# Tuning a nanobody against HypA

The starting design is a 125-residue nanobody that sits against a helix and a neighbouring strand of the hydrogenase maturation factor HypA, from an Archaeoglobi archaeon. Every structure and binding effect described here is computed, not measured.

Target sequence: MHEYSVAYQIYETLKNVISEREDVKRVRKVSLEIGELTMINPEQLEFCFRAIISDDELMSSAELEIEMKKAEVECGRCGRIDEPIMGIFICPKCGGTLKISGGRDLIIKSVDLEVES

Starting nanobody: QVQLQESGGGLVQAGGSLRLSCAASGRTDSLYAMGWFRQAPGKEREFVATITLAKNIIYYTDSVKGRFTISRDNAKNTVYLQMNSLKPDDTAVYYCAAGRSSDGIGYNPDDYDYWGQGTQVTVSS

The two are predicted to dock like this:
């Protein structure tokens, strides 16, 4: 259900974004960037999105491209940490406390349209 | 019943950065999405970026992708626009907007219910 409500909100946003154009023949591709802290399963999201768009004449054949984006992890003493934290919020370099930021958003990166000529 | 207040505008040289803030007050629990628009002299108000408040679904206009980042602070009902790599063409009055409904929320300004006063951004060459 989480992925379904997300997929539906993406669909609503896309409808609004393309509604200003009168010349759209179809949506070719939608590219998403999904933060890992959203806890969204990309395969489940695609399944839900496909179901939602199946009856939409403009979107029903659209490809969905998903990129998962890591959260940013920072130690107050060591700066940016690129290593996996493995569920522990302790800096692997100095033992200090980690701050985790980003990774909570879903971005519609691009909407590739086929337009009427 | 919702008031929006922008801040953070100013004068900056090309290639520079600015961060805009928009604080929402009043009946903010009724809001579906918030966004940024801009209006250059002699032009119509144009869409910049939007974020939905339940799921943080974000969309940008093409001319700002990779340079601008919209974000929000849930605890403060505040939306931000981080503007990097600014160009003279980004010069405009920037408006915060908010809408109550999923219908029509996108890049059409007529679909937004509440507007701030605007903040001037000027990018010099």
């Amino acid at each position: 259900m989480h992925e379904y409500s997300v997929a539906y909100q993406i669909y609503e946003t896309l409808k609004n974004v393309i509604s200003e154009r009168e010349d759209v023949k179809r949506v070719r591709k939608v590219s998403l960037e999904i933060g890992e802290l959203t806890m969204i399963n990309p395969e489940q999201l695609e399944f839900c999105f496909r179901a939602i768009i199946s009856d939409d004449e403009l979107m029903s054949s659209a490809e969905l491209e998903i990129e998962m984006k890591k959260a940013e992890v920072e130690c107050g003493r060591c700066g940016r940490i690129d290593e996996p934290i493995m569920g522990i919020f302790i800096c692997p370099k100095c033992g200090g406390t980690l701050k985790i930021s980003g990774g909570r958003d879903l971005i519609i990166k691009s909407v590739d349209l086929e337009v009427e000529s | 019943q919702v008031q929006l207040q922008e801040s953070g505008g100013g004068l900056v040289q090309a290639g520079g950065s600015l961060r805009l803030s928009c604080a929402a007050s009043g009946r903010t629990d009724s809001l579906y999405a918030m966004g940024w628009f801009r209006q250059a002299p002699g032009k119509e108000r144009e869409f910049v970026a939007t974020i939905t408040l339940a799921k943080n679904i974000i969309y940008y206009t093409d001319s700002v992708k990779g340079r601008f980042t919209i974000s929000r602070d849930n605890a403060k009902n505040t939306v931000y626009l981080q503007m990097n790599s600014l160009k003279p063409d980004d010069t405009a009055v920037y408006y915060c907007a908010a809408g109550r409904s999923s219908d029509g929320i996108g890049y059409n300004p007529d679909d937004y219910d509440y507007w701030g006063q605007g903040t001037q951004v000027t990018v010099s060459s």

Numbering runs sequentially along each chain, not by an antibody scheme. The binder's CDR2 loop pairs with the target strand, I58 making backbone hydrogen bonds to target L106 and I108. Binder Y32, T52, K55 and I57 gather around Q9 on the target helix, while CDR3 meets target E12, N16, V17 and E20. Each mutant is built on, and compared with, the best design so far: the incumbent.

## 1. Mutant G104I

Is binding gained or reduced with G104I?

Result: Reduced, by prediction. In CDR3, the G104 backbone hydrogen-bonds to target N16, whereas isoleucine makes no lasting contact. The loop may need glycine's flexibility in this setting.

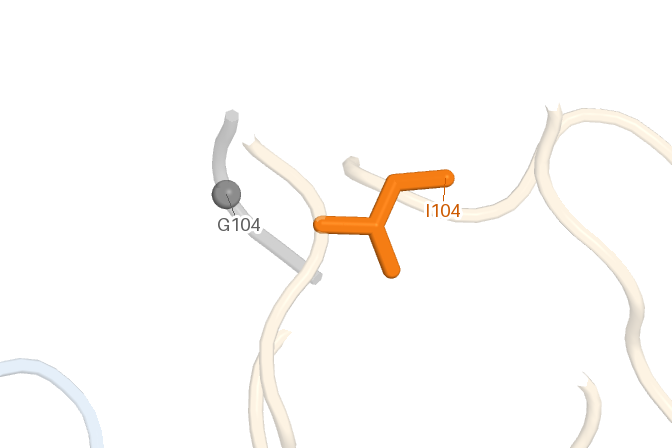
G104I, with the old binder overlaid on the new pose and no target residue near enough to draw; close-ups show old side chains gray, new ones orange and target residues blue. Here and below, any dashes link polar atoms that lie close in one sampled model; only those that persist from model to model count as bonds in the text.

## 2. Mutant Y32G, I58M, Y107E

Do Y32G, I58M and Y107E make the nanobody less effective at binding?

Result: Yes, far less effective in the model, with no reliable pose. Y32G removes the CDR1 ring lying against target Q9, and Y107E puts an acid where tyrosine touches target V17 and E20. Lost packing and charge repulsion are both plausible causes.

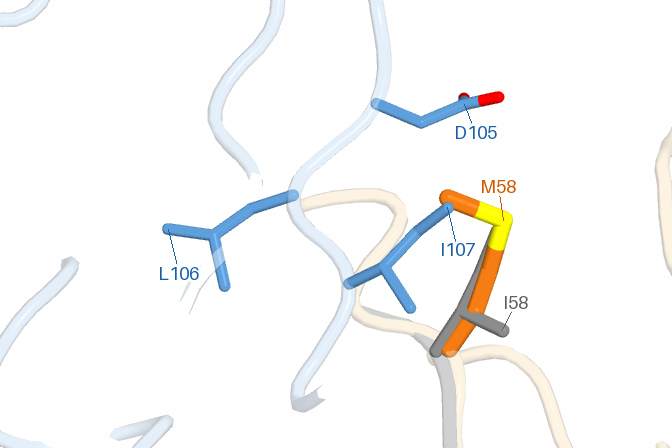
I58M overlaid on the earlier pose, beside target D105, L106 and I107.

## 3. Mutant I57F, S102A, Y107R

Do I57F, S102A and Y107R loosen the binder's hold?

Result: Yes, the predicted hold is much weaker, and no convincing complex forms. Binder I57 fits among target Q9, I10, L106 and I108, where phenylalanine may be too bulky. S102A also removes the hydroxyl that bonds to target E12.

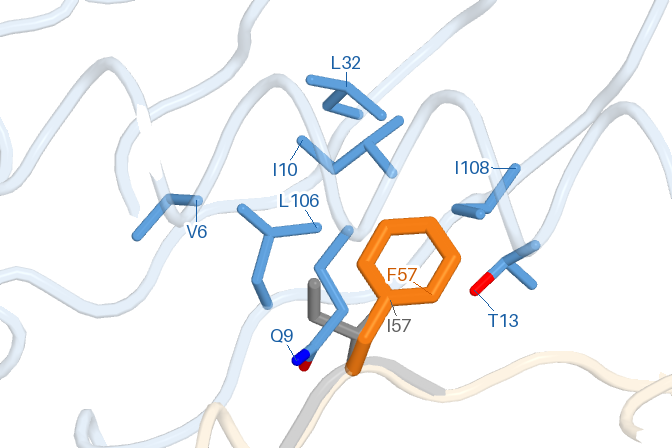
I57F overlaid on the earlier pose, among target Q9, I10, L106 and I108.

## 4. Mutant I58K

Is binding gained or reduced with I58K?

Result: Neither; predicted binding is about the same, so the incumbent stays. Lysine keeps the strand pairing and adds a salt bridge to target D105. However, binder N56 loses its hydrogen bonds to target D105 and L106, so gains and losses may cancel.

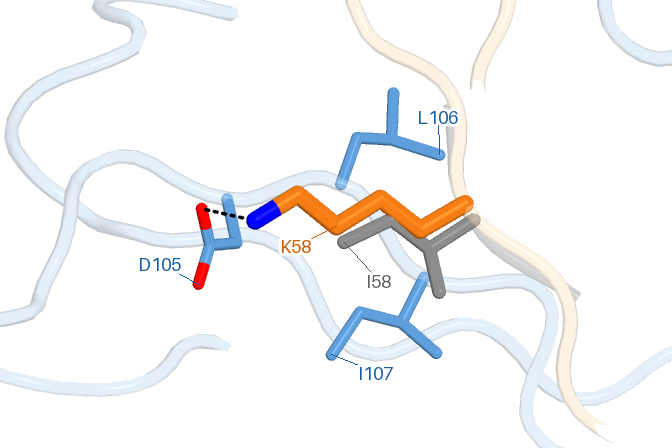
I58K beside target D105, L106 and I107.

## 5. Mutant G99A, I105V, Y107R

Do G99A, I105V and Y107R render the binder less effective?

Result: Yes, it is predicted to be less effective. With these CDR3 mutations the pose changes, and binder position 105 loses its backbone bond to target N16. Instead of touching target V17 and E20, the new arginine pairs with target E36, close to the like-charged K70.

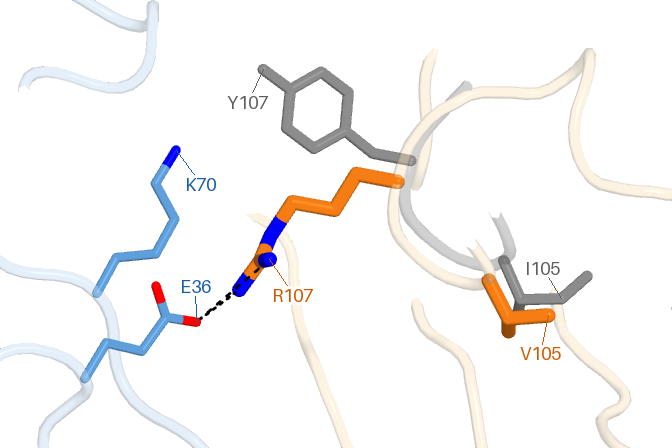
Y107R and I105V with target E36 and K70, the old binder overlaid on the new pose.

## 6. Mutant Y32V, I57A, Y59S

Do Y32V, I57A and Y59S weaken the hold on HypA?

Result: Yes, the modelled hold weakens greatly, leaving no dependable pose. All three mutations shrink side chains that together cover target Q9, I10, V17, L106 and I108, probably removing too much packing.

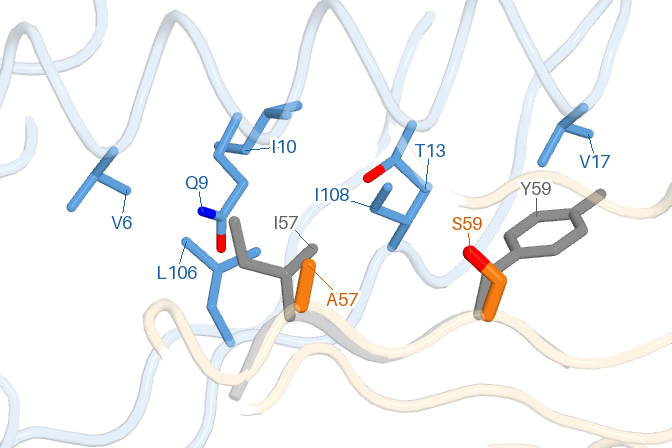
I57A and Y59S overlaid on the earlier pose, near target I10, V17, L106 and I108.

## 7. Mutant A54S

Is binding gained or reduced with A54S?

Result: Reduced, in the model. A54 in CDR2 only grazes target Q9; with serine, that touch disappears and the pose changes. So faint a contact does not explain the loss.

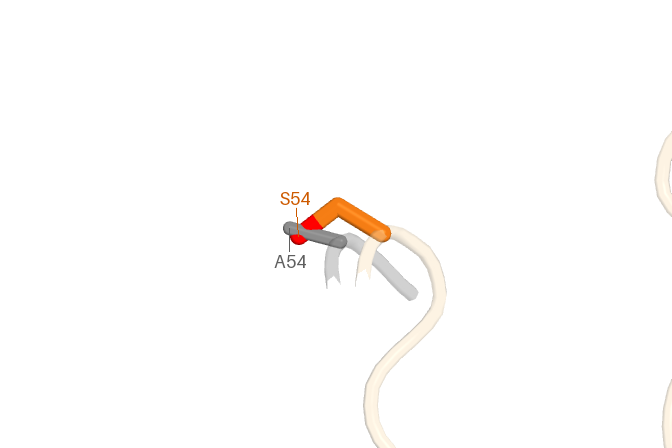
A54S, with the old binder overlaid on the new pose and no target residue close enough to draw.

## 8. Mutant K55F, I58K, G106Y

Do K55F, I58K and G106Y make the binder less effective?

Result: No, it is predicted to be more effective, and becomes the incumbent. F55 keeps lysine's contacts with target V6 and Q9 and adds H2 and S5. Binder Y106 rests on target T13 and N16, where glycine only brushed N16. K58 again forms its salt bridge as binder N56 loses its bonds. Since I58K alone is neutral, the new rings probably contribute by covering more helix.

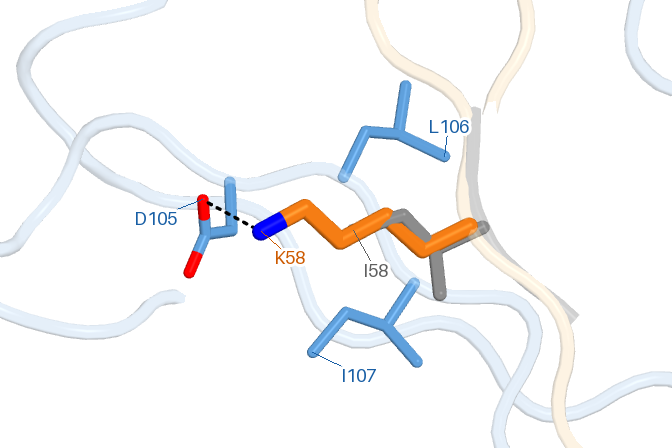
I58K next to target D105, L106 and I107.

## 9. Mutant F55L, I105V, Y107R

Do F55L, I105V and Y107R reduce how well the binder holds on?

Result: Yes, the computed hold is much reduced. Leucine fails to reach target H2 and S5, arginine gives up tyrosine's packing against target E20, and binder Y32 leaves target Q9. Thinner coverage along the helix may be responsible.

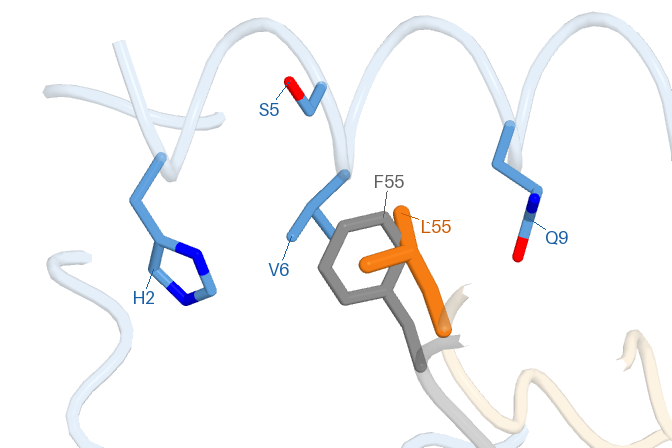
F55L with target H2, S5, V6 and Q9.

## 10. Mutant F55V

Is binding gained or reduced with F55V?

Result: Sharply reduced, by prediction. Valine retains only target V6 from phenylalanine's patch, and binder T52 stops packing against target Q9. This single mutation suggests that the ring's reach and broad surface matter.

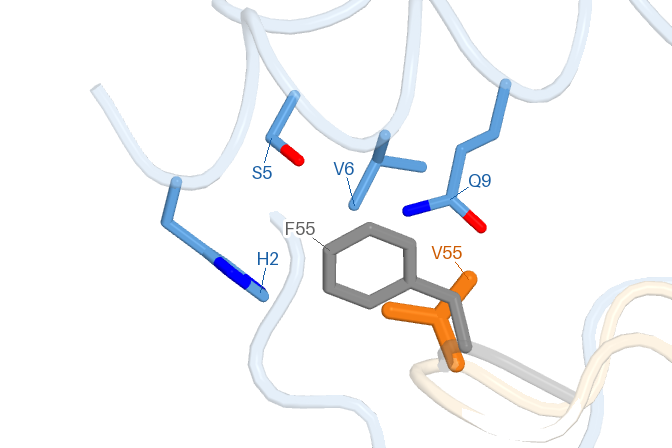
F55V with target H2, S5, V6 and Q9.

## 11. Mutant N56Q, D103N, G104I

Do N56Q, D103N and G104I render the binder less effective?

Result: No, more effective in the model, and all three carry forward. Binder positions 56 and 103 still only skim the target, and I104 now keeps the backbone bond to target N16. Binder Y106 gains a backbone bond to N16 and Y32 reaches target E12, though K58 loses packing against target D105. G104I hurts the starting design, so its effect seems to depend on its neighbours.

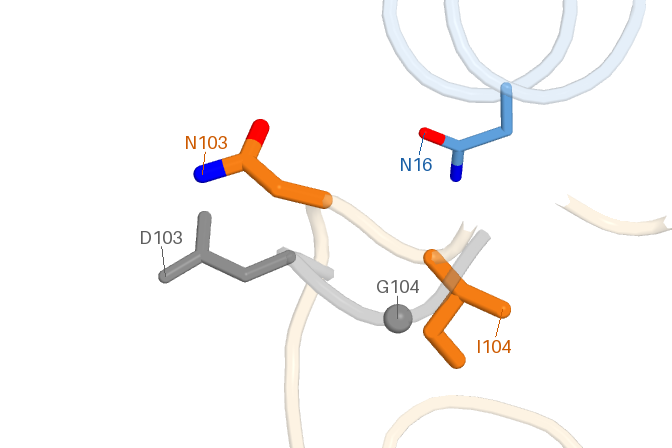
G104I and D103N near target N16.

## 12. Mutant S102D, I104V, Y107P

Do S102D, I104V and Y107P loosen the hold on the target?

Result: Yes, the predicted hold is far looser. The backbone bonds to target N16 and packing against E20 survive, but binder D102 brings a negative charge up against target E12. Repulsion is a likely cause, and proline may also strain CDR3.

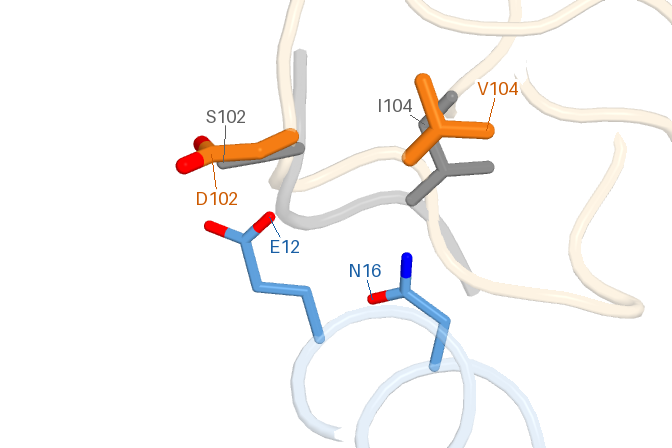
S102D and I104V beside target E12 and N16.

## 13. Mutant T52I

Is binding gained or reduced with T52I?

Result: Predicted binding is greatly reduced, with no trustworthy pose. T52 in CDR2 both touches and hydrogen-bonds to target Q9. Isoleucine is larger and lacks the hydroxyl, so it probably crowds a polar partner it cannot satisfy.

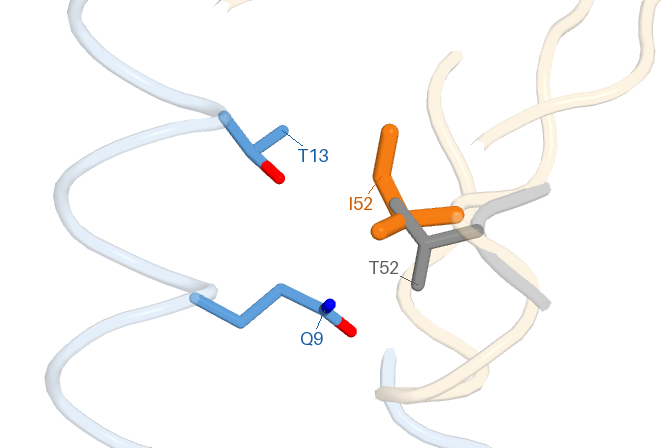
T52I overlaid on the earlier pose, near target Q9 and T13.

## 14. Mutant Y32R, N103T, Y107W

Do Y32R, N103T and Y107W make the nanobody less effective?

Result: Yes, far less effective, by prediction. Arginine loses Y32's packing against target Q9 and E12 and its hydrogen bond to E12, while binder Y106 loses its backbone bond to target N16. Tryptophan's new hydrogen bond to target E20 apparently cannot compensate.

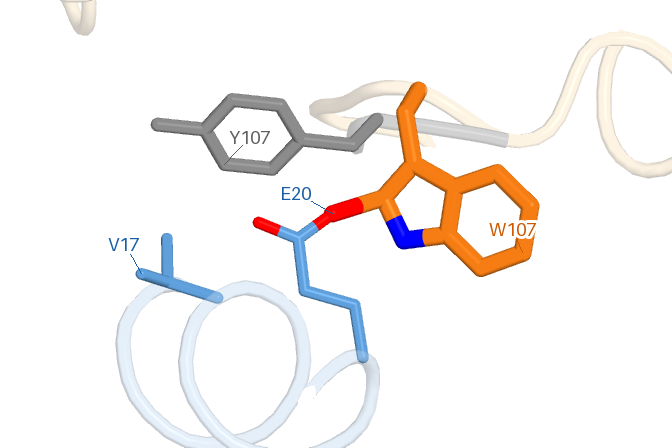
Y107W beside target V17 and E20.

## 15. Mutant I105G

Does I105G reduce how well the binder holds on?

Result: No, the predicted hold becomes firmer, making this the incumbent. Isoleucine presses against target S19 and E20, whereas glycine just brushes N16 and S19. The contacts do not explain the gain; perhaps glycine lets CDR3 settle with less strain.

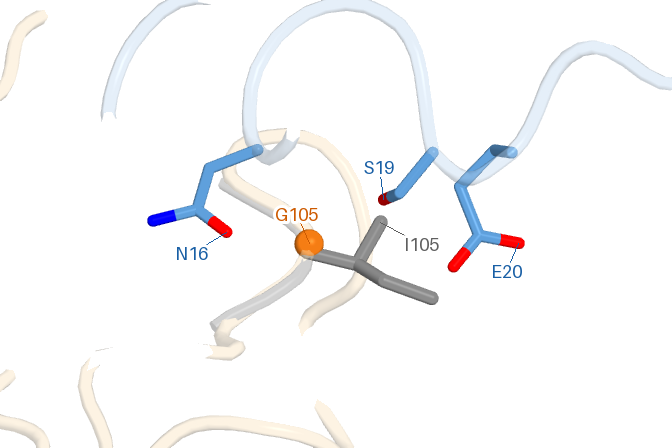
I105G near target N16, S19 and E20.

## 16. Mutant Y106S

Is binding gained or reduced with Y106S?

Result: Greatly reduced, in the model. Binder Y106 lies across target T13, N16 and V17 and bonds to the N16 backbone, but serine hardly reaches them. Binder Y32 also loses packing against target E12, although S102 gains a hydrogen bond there. The ring appears to anchor CDR3 on the helix.

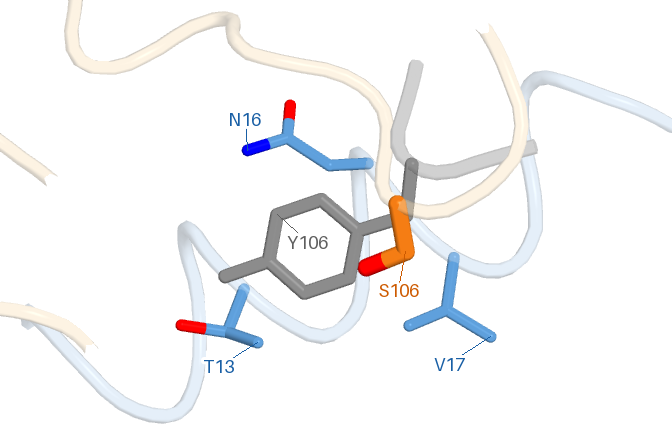
Y106S with target T13, N16 and V17.

## 17. Mutant F55T, I57Y, N108H

Do F55T, I57Y and N108H render the binder less effective?

Result: Yes, it is predicted to be far less effective, and finds no credible pose. F55T removes the ring at the start of the target helix, I57Y may overfill the space between helix and strand, and N108H alters a contact with target E20. Their effects cannot be separated.

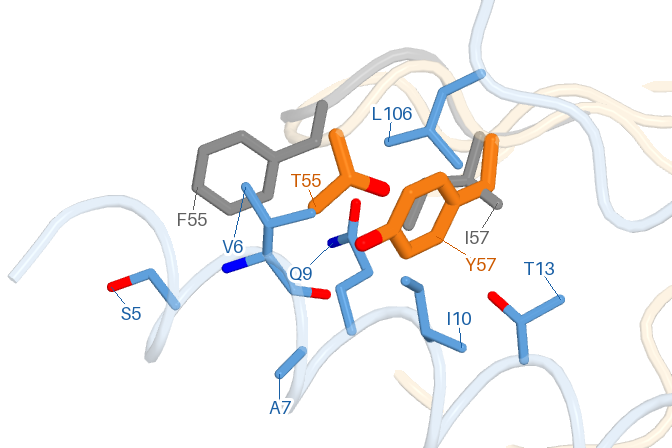
F55T and I57Y overlaid on the earlier pose, near target S5, V6, Q9, I10 and L106.

## 18. Mutant T52F, I57Y, S102A

Do T52F, I57Y and S102A weaken the binder's hold?

Result: Yes, the computed hold is far weaker, with no reliable placement. Rings replace the compact T52 and I57 beside target Q9, and threonine's hydrogen-bonding group is gone. Crowding seems likely, though S102A could also contribute.

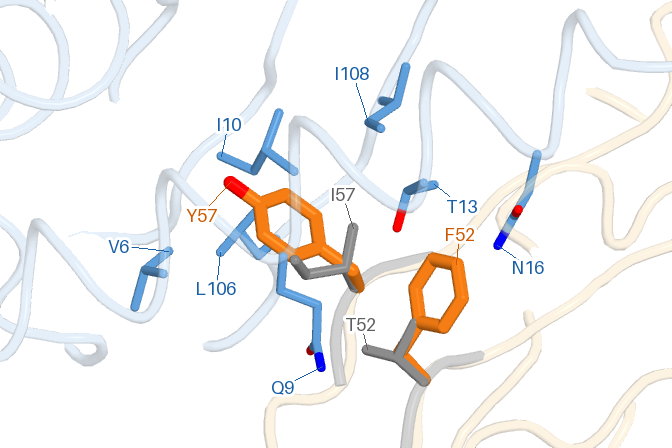
I57Y and T52F overlaid on the earlier pose, among target Q9, I10, T13, L106 and I108.

## What HypA wants from a binder

The best design is mutant 15, carrying K55F, N56Q, I58K, D103N, G104I, I105G and G106Y. It is predicted to bind far better than the start, with a confidently modelled interface.

Final sequence: QVQLQESGGGLVQAGGSLRLSCAASGRTDSLYAMGWFRQAPGKEREFVATITLAFQIKYYTDSVKGRFTISRDNAKNTVYLQMNSLKPDDTAVYYCAAGRSSNIGYYNPDDYDYWGQGTQVTVSS

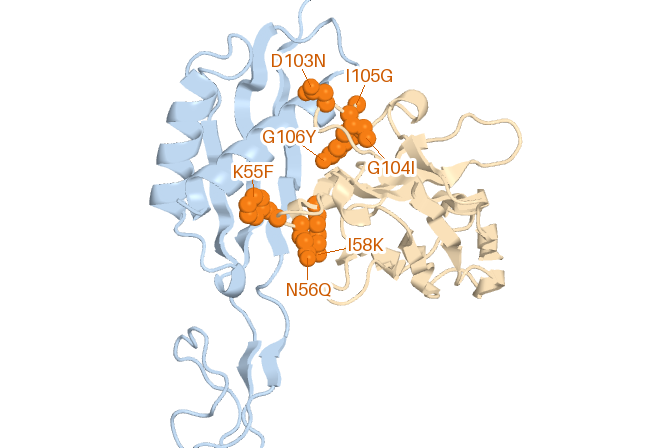
The final complex, with the target pale blue, the binder pale orange and side chains that differ from the start as orange spheres.

The predictions favor aromatic rings laid along the target helix: binder F55 over target H2, S5, V6 and Q9, and binder Y106 over target T13, N16 and V17. Around target Q9, they favor a small hydrogen-bonding residue at binder position 52 and, judging only from combined mutations, tyrosine at 32 and a medium-sized aliphatic side chain at 57.

On the target strand, binder position 58 supplies backbone pairing with either isoleucine or lysine, supported by packing from Y59 and Y60. In CDR3, the favored design has glycine at 105 and offers backbone hydrogen bonds to target N16 from positions 102, 104 and 106.

The predictions argue against shrinking binder F55 or Y106, putting a larger hydrophobic residue at 52, or using serine at 54. More tentatively, they warn against rings at 57, replacing Y107, and placing an acid at 102 beside target E12.